# Mutating a minibinder against ferrous iron transporter A

The starting design is an 80-residue minibinder with three helices, and it has no reliably predicted position on its target, ferrous iron transporter A from Legionellales.

Target sequence: MVNITELVQGDKVRLTSFGSTDMQYRRRLLSLGVTCGTEFSVVRLAPLGCPIQIEVRGTALTLRKEEANQLVLEYV

Starting design: SLLSEAEIAAAAEKFANDVLGDQESALKAYMAAGGKASPSEEDQYIMELANFFQRDVLPNFAAFKRELVATIIEMIREDQ

Structure prediction before any mutation:
């Protein structure tokens, strides 16, 4: 089990649960097809570690650690 | 107090419809902008949402909605 704040460029993970993530943020992720079981990889980290750019199904998405830090992830 | 299975299903259906509505709205906004997005974070998000809806959701709408509702049901169960 791993937290978004531990990831580095090139890591690949799977979403196992939304945990206590804010409901509006879950809605945003669900709208982009990020569901439980979805795999994503870290493409890039900004110099301060936020935002994090990920790739899901060939599409780049930008995450903010403060919004995503409750996501429950596992390394793939 | 805990929600019944019927209450959970109804809440999940409503939330799923809200998500689908967001996707539809994004597609409408993207098309109104000529199918273009500025470099702003919000415009890029709208473009990504519109593209996902058009390419992945609409061709497989029933299957996508089933997956979405199932995920939201588990989300609600976990939260209570």
């Amino acid at each position: 089990m791993v937290n978004i704040t531990e990831l580095v460029q090139g890591d690949k993970v799977r979403l196992t649960s939304f945990g206590s993530t804010d409901m509006q943020y879950r809605r945003r992720l669900l709208s982009l097809g990020v569901t439980c079981g979805t795999e994503f990889s870290v493409v890039r980290l900004a110099p301060l570690g936020c935002p994090i750019q990920i790739e899901v199904r060939g599409t780049a998405l930008t995450l903010r650690k403060e919004e995503a830090n409750q996501l429950v992830l596992e390394y793939v | 107090s805990l929600l019944s299975e019927a209450e959970i299903a109804a809440a999940a259906e409503k939330f799923a419809n809200d998500v689908l509505g967001d996707q539809e709205s994004a597609l409408k906004a993207y098309m109104a902008a000529g199918g273009k997005a500025s470099p702003s974070e919000e415009d890029q998000y709208i473009m990504e949402l519109a593209n996902f809806f058009q390419r992945d959701v609409l061709p497989n709408f029933a299957a996508f909605k089933r997956e979405l509702v199932a995920t939201i049901i588990e989300m609600i169960r976990e939260d209570q």

All structures and binding changes here are computed, not measured in the lab. Residues belong to the binder unless labelled as the target's.

## p.Leu49Phe

In simulations of the complex, p.Leu49Phe is predicted to bind less favorably than the starting design. Neither version settles convincingly on the target, so contacts cannot explain the cost of this larger, aromatic side chain in helix 2.

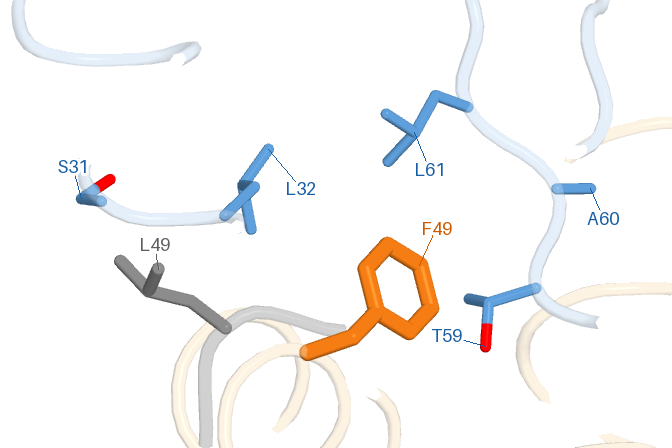
p.Leu49Phe, with the old side chain gray, the new one orange, and target Ser31, Leu32 and Leu61 blue. Dashes in these pictures mark polar contacts in a single prediction; some don't hold up in repeat predictions, and the text doesn't count them.

## p.Met75Trp

The p.Met75Trp substitution reduces predicted affinity. A bulky indole replaces a flexible side chain in helix 3, but the binder's placement remains uncertain, and so does the cause. Met75 stays.

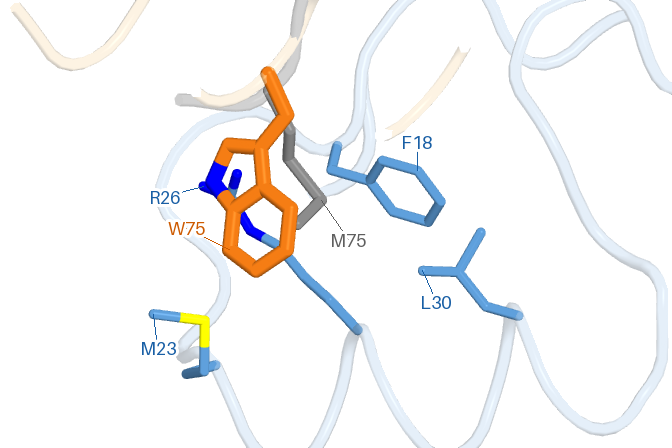
p.Met75Trp with target Phe18, Met23, Arg26 and Leu30.

## p.Leu49Val

The short version for p.Leu49Val: much better predicted binding. The binder now takes a defined position, with Val49 against target Ser31 and Leu32. Since phenylalanine fares worse than leucine, a compact hydrophobic side chain probably fits this spot more easily. This mutant becomes the best design so far.

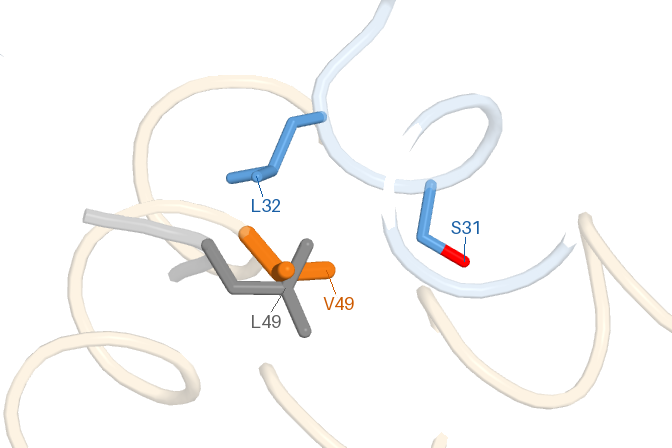
p.Leu49Val with target Ser31 and Leu32.

## p.Gln23Asn

The binder bearing p.Gln23Asn is predicted to engage the target less tightly than the best design so far. In helix 1, Gln23 rests against target Ser31 and hydrogen-bonds to its backbone. Asparagine, one methylene shorter, apparently cannot reach to make that bond. Despite new contacts elsewhere, including a salt bridge from Glu67 to target Arg57, the mutation is dropped.

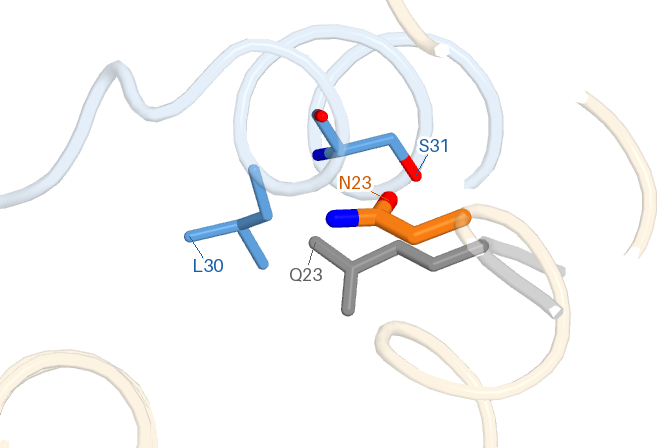
p.Gln23Asn with target Leu30 and Ser31.

## p.Met75Gln

In the modelled complex, p.Met75Gln binds about as favorably as the best design so far. Met75 lies against target Phe18, Met23 and Arg26. Glutamine keeps only target Phe18 but adds a hydrogen bond to its backbone, which may offset the lost packing. Methionine is retained.

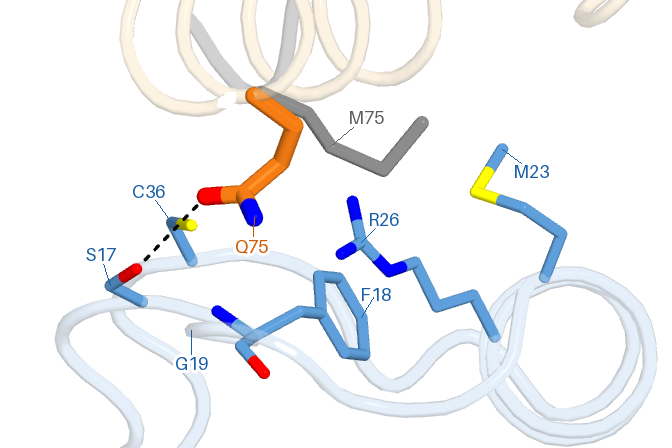
p.Met75Gln with target Phe18, Met23 and Arg26.

## p.Asp79Gln

The p.Asp79Gln substitution is roughly neutral for predicted affinity. Removing this helix 3 charge breaks a salt bridge to target Arg26, and glutamine only grazes target Met23 and Arg26. A new bridge between Glu67 and target Arg57 may compensate. Asp79 stays.

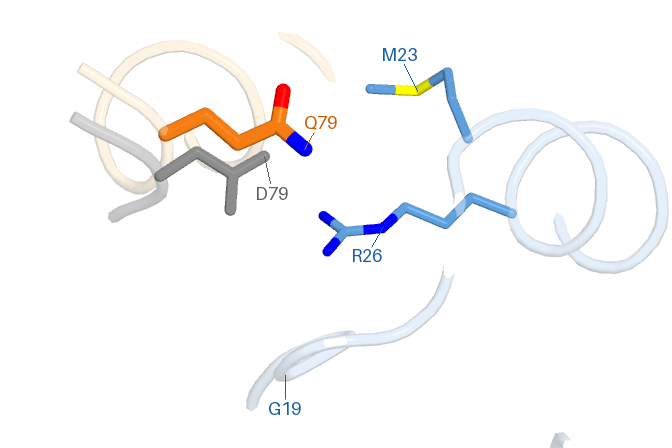
p.Asp79Gln with target Met23 and Arg26.

## p.Asp18Asn

The short version for p.Asp18Asn: little change expected in binding. Both the acid and its amide lean from helix 1 onto target Arg27, suggesting that the charge contributes little in this design. The mutation is not kept.

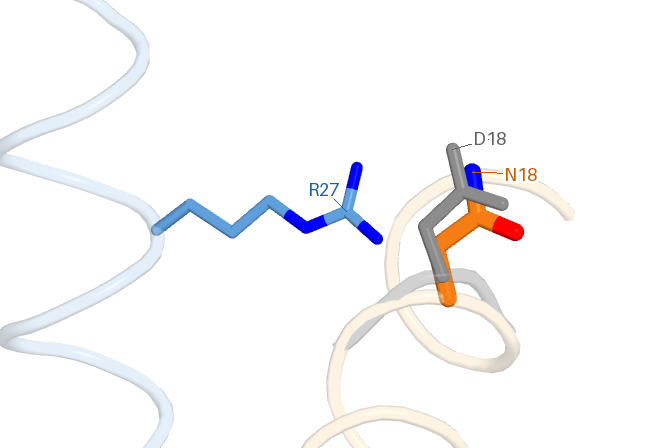
p.Asp18Asn with target Arg27.

## p.Val19His/p.Asp22Tyr/p.Asp79Lys

The binder bearing p.Val19His/p.Asp22Tyr/p.Asp79Lys is predicted to hold the target far less tightly than the best design so far. His19 keeps valine's contacts with target Leu30 and Ser31, reaches target Arg27, and hydrogen-bonds to target Ser31, as Tyr45 now does too.

However, Tyr22 gives up a salt bridge to target Arg27, and Lys79 one to target Arg26. Phe15 also leaves target Leu30, and Glu67 loses its hydrogen bond to target Thr35. Removing both acids from this basic patch is a plausible cause, though no mutation can be blamed individually. None is kept.

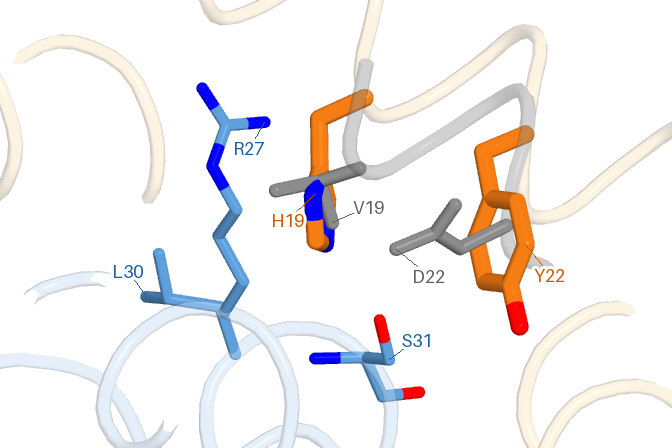
p.Val19His/p.Asp22Tyr with target Arg27, Leu30 and Ser31.

## p.Glu48Lys

In simulations, p.Glu48Lys is predicted to bind more favorably than the best design so far. Glu48, in helix 2, only brushes target Leu32 and Leu61. Lysine lies along target Thr59 and hydrogen-bonds to the backbone of target Ala60. Its long chain ends in a hydrogen-bond donor, which probably suits this strand better than a carboxylate does. Lys48 is carried forward with Val49.

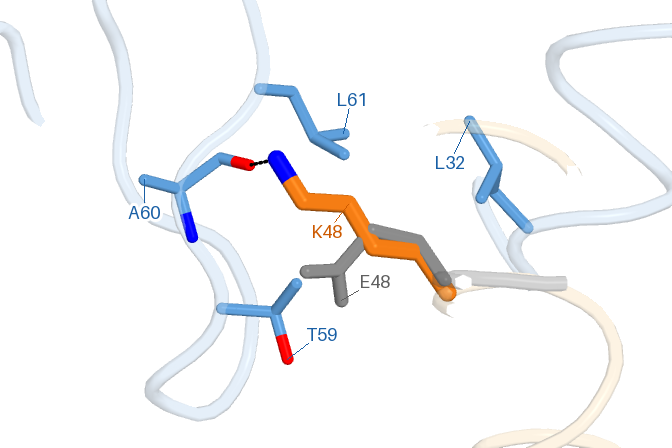
p.Glu48Lys with target Leu32, Thr59, Ala60 and Leu61.

## p.Val19Arg

The p.Val19Arg substitution leaves predicted affinity about level. Arginine keeps valine's contact with target Leu30, loses target Ser31, and brings a positive charge beside target Arg27, whose salt bridge with Asp22 disappears. Phe64 gains contact with target Gly33, but the contacts do not fully explain the tolerance. Val19 stays.

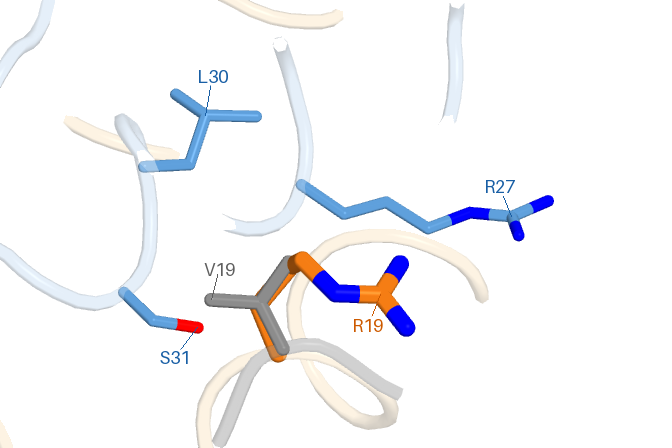
p.Val19Arg with target Arg27, Leu30 and Ser31.

## p.Ala11Lys/p.Asp18Glu/p.Glu74Gln

The short version for p.Ala11Lys/p.Asp18Glu/p.Glu74Gln: better binding is expected. Position 11 has no lasting target contact either way, and Glu18 preserves the salt bridge that Asp18 by now makes with target Arg27. In helix 3, where Glu74 has no stable partner, Gln74 hydrogen-bonds to the backbone of target Thr16 and touches target Cys36. The amide may explain the gain, but it is not tested alone. All three mutations join the best design so far.

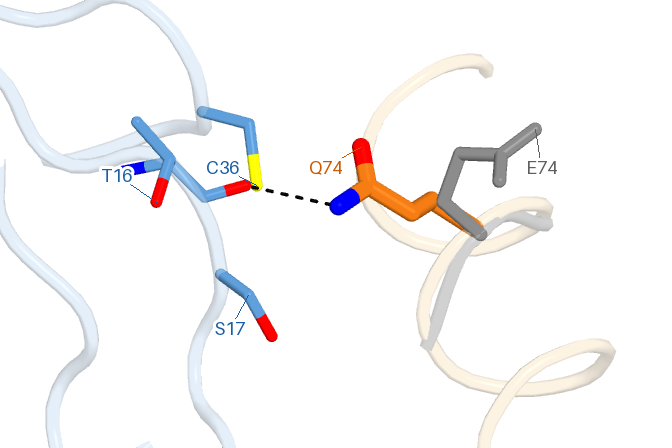
p.Glu74Gln with target Thr16, Ser17 and Cys36.

## p.Tyr45Phe/p.Phe61Arg/p.Val69Ile

The binder bearing p.Tyr45Phe/p.Phe61Arg/p.Val69Ile is modelled as engaging the target about as tightly as the best design so far. Either ring at position 45 in helix 2 covers target Arg28 and Leu32, so the hydroxyl looks dispensable. Positions 61 and 69 in helix 3 make no persistent target contact before or after. The set is not kept.

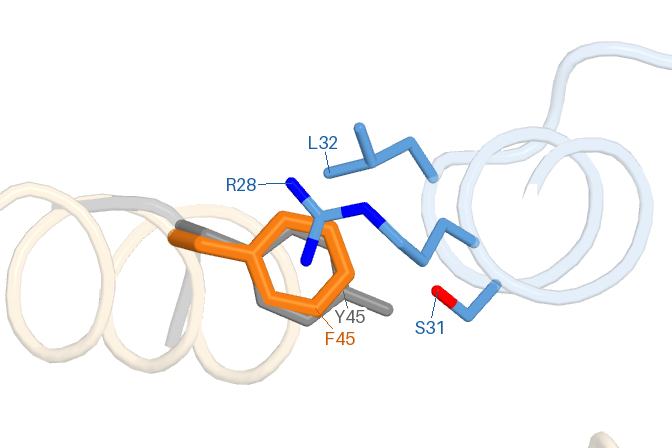
p.Tyr45Phe with target Arg28 and Leu32.

## p.Phe15Met/p.Lys48Glu/p.Val49Leu

In the computed complex, p.Phe15Met/p.Lys48Glu/p.Val49Leu binds less favorably than the best design so far. Position 15 in helix 1 shifts from target Arg27 to target Met23. Glu48 loses lysine's hold on target Thr59 and Ala60, and Phe52 leaves target Arg57, while Leu49 still meets target Ser31 and Leu32. Undoing two earlier gains probably accounts for the decline, and the mutant is set aside.

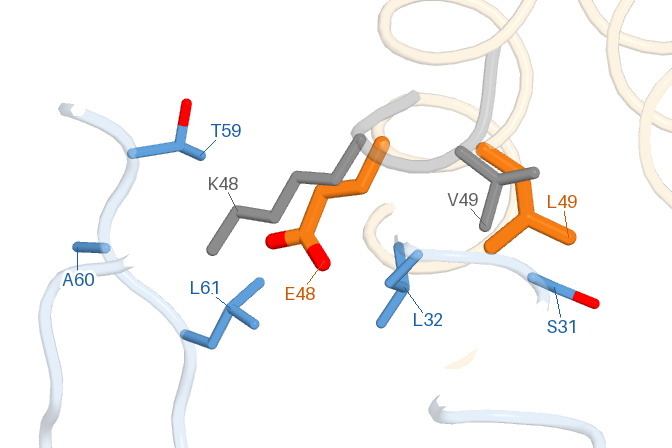
p.Lys48Glu/p.Val49Leu with target Ser31, Leu32, Thr59 and Ala60.

## p.Asp79Glu

The p.Asp79Glu substitution has little effect on predicted affinity. The longer acid loses the salt bridge to target Arg26, merely skimming that residue and target Met23. As with glutamine here, the bridge seems expendable on its own. Asp79 remains.

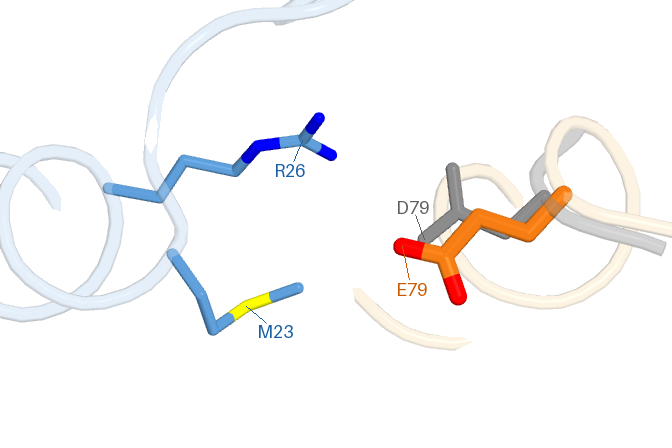
p.Asp79Glu with target Met23 and Arg26.

## p.Phe52Asp

The short version for p.Phe52Asp: essentially unchanged predicted binding. From helix 2, the ring spans target Leu32, Gly33 and Arg57. Aspartate exchanges that packing for a salt bridge with target Arg57, apparently an even trade. Phe52 is retained.

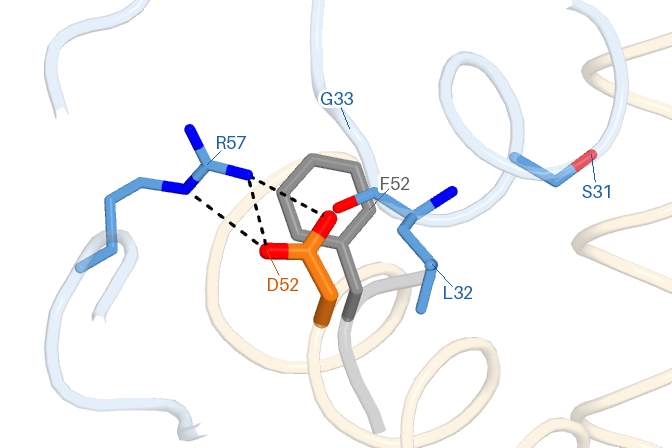
p.Phe52Asp with target Leu32, Gly33 and Arg57.

## p.Val19Ile/p.Tyr45Glu/p.Asp79Glu

The binder bearing p.Val19Ile/p.Tyr45Glu/p.Asp79Glu is expected to bind about as tightly as the best design so far. Ile19 adds target Arg27 and Ser31 to valine's contact with target Leu30, and Glu79 here keeps the bridge to target Arg26. Glu45 leaves target Leu32 and pairs with target Arg28, while Glu41 and Glu42 lose their bridges to target Arg64 and Arg28, respectively. Gains and losses may cancel, and nothing is carried forward.

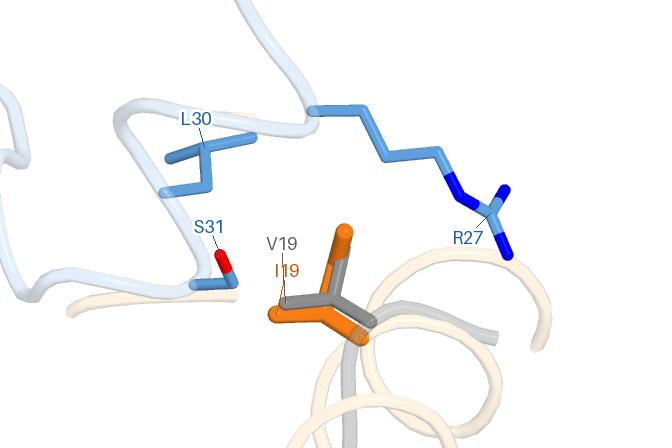
p.Val19Ile with target Arg27, Leu30 and Ser31.

## p.Tyr45Leu

In simulations, p.Tyr45Leu is predicted to bind about as favorably as the best design so far. Leucine maintains contact with target Arg28 and Leu32, although Glu42 loses its bridge to that arginine. An aromatic ring seems unnecessary here, but Tyr45 stays.

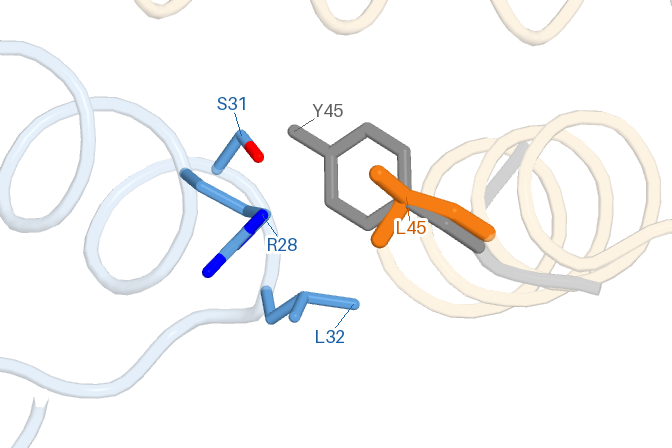
p.Tyr45Leu with target Arg28 and Leu32.

## p.Thr71Tyr

The p.Thr71Tyr substitution sharply reduces predicted affinity. Thr71, in helix 3, nestles among target Phe18, Thr35 and Cys36 and hydrogen-bonds to the cysteine's backbone. Tyrosine retains only target Thr35. Hydrogen bonds from Gln74 to target Thr16 and from Glu78 to target Ser17 also vanish, as does Phe52's contact with target Arg57. The large ring probably pushes the helix away from the target. Thr71 stays.

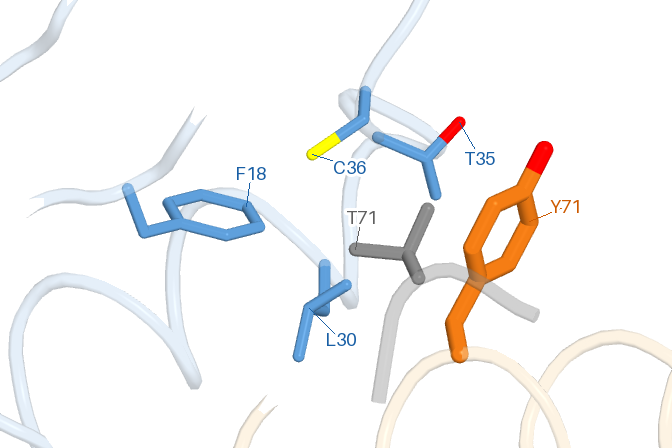
p.Thr71Tyr with target Phe18, Thr35 and Cys36.

## p.Phe15Met

The short version for p.Phe15Met: no clear change in predicted binding. Methionine preserves the contact with target Arg27 and adds target Met23, but is not adopted. This supports attributing the decline of p.Phe15Met/p.Lys48Glu/p.Val49Leu to its two reversions.

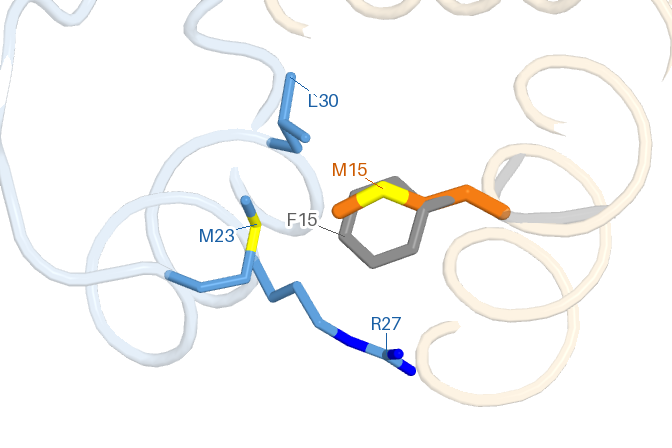
p.Phe15Met with target Met23, Arg27 and Leu30.

## The resulting design

The best design overall is p.Ala11Lys/p.Asp18Glu/p.Glu48Lys/p.Leu49Val/p.Glu74Gln. It is predicted to bind far better than the start, with a confidently modelled interface involving all three helices.

Final sequence: SLLSEAEIAAKAEKFANEVLGDQESALKAYMAAGGKASPSEEDQYIMKVANFFQRDVLPNFAAFKRELVATIIQMIREDQ

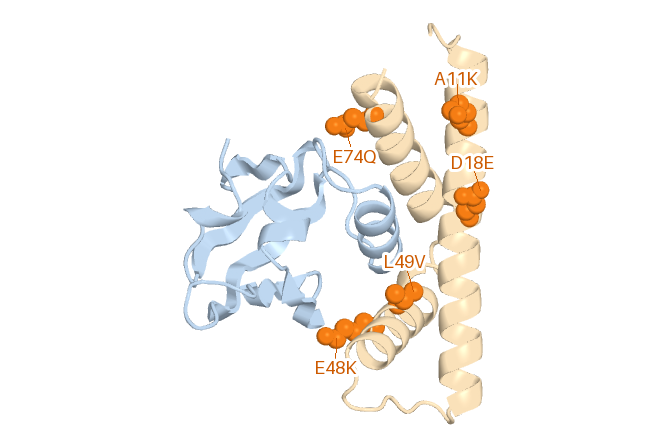
The whole final complex, with the target pale blue, the binder pale orange, and side chains that differ from the start as orange spheres.

## What this target wants from a binder

The predictions favor compact side chains at two positions: valine at 49 against target Ser31 and Leu32, and threonine at 71 beside target Phe18, Thr35 and Cys36. They also favor polar side chains that reach the target's backbone: Gln23 to target Ser31, Lys48 to target Ala60 and, less certainly, Gln74 to target Thr16.

Acids at 18, 22 and 79 complement target Arg26 and Arg27. A single salt bridge can go at little predicted cost, but the mutant lacking both Asp22 and Asp79, which also carries His19, fares far worse. Positions 15, 19, 45 and 52 are more accommodating, and 75 accepts methionine or glutamine.

The predictions argue against aromatic bulk at 49 or 71, shortening Gln23, an acid at 48, and removing several acids facing the target's arginines at once. Tryptophan at 75 is also disfavored, though tested only in a design of uncertain placement.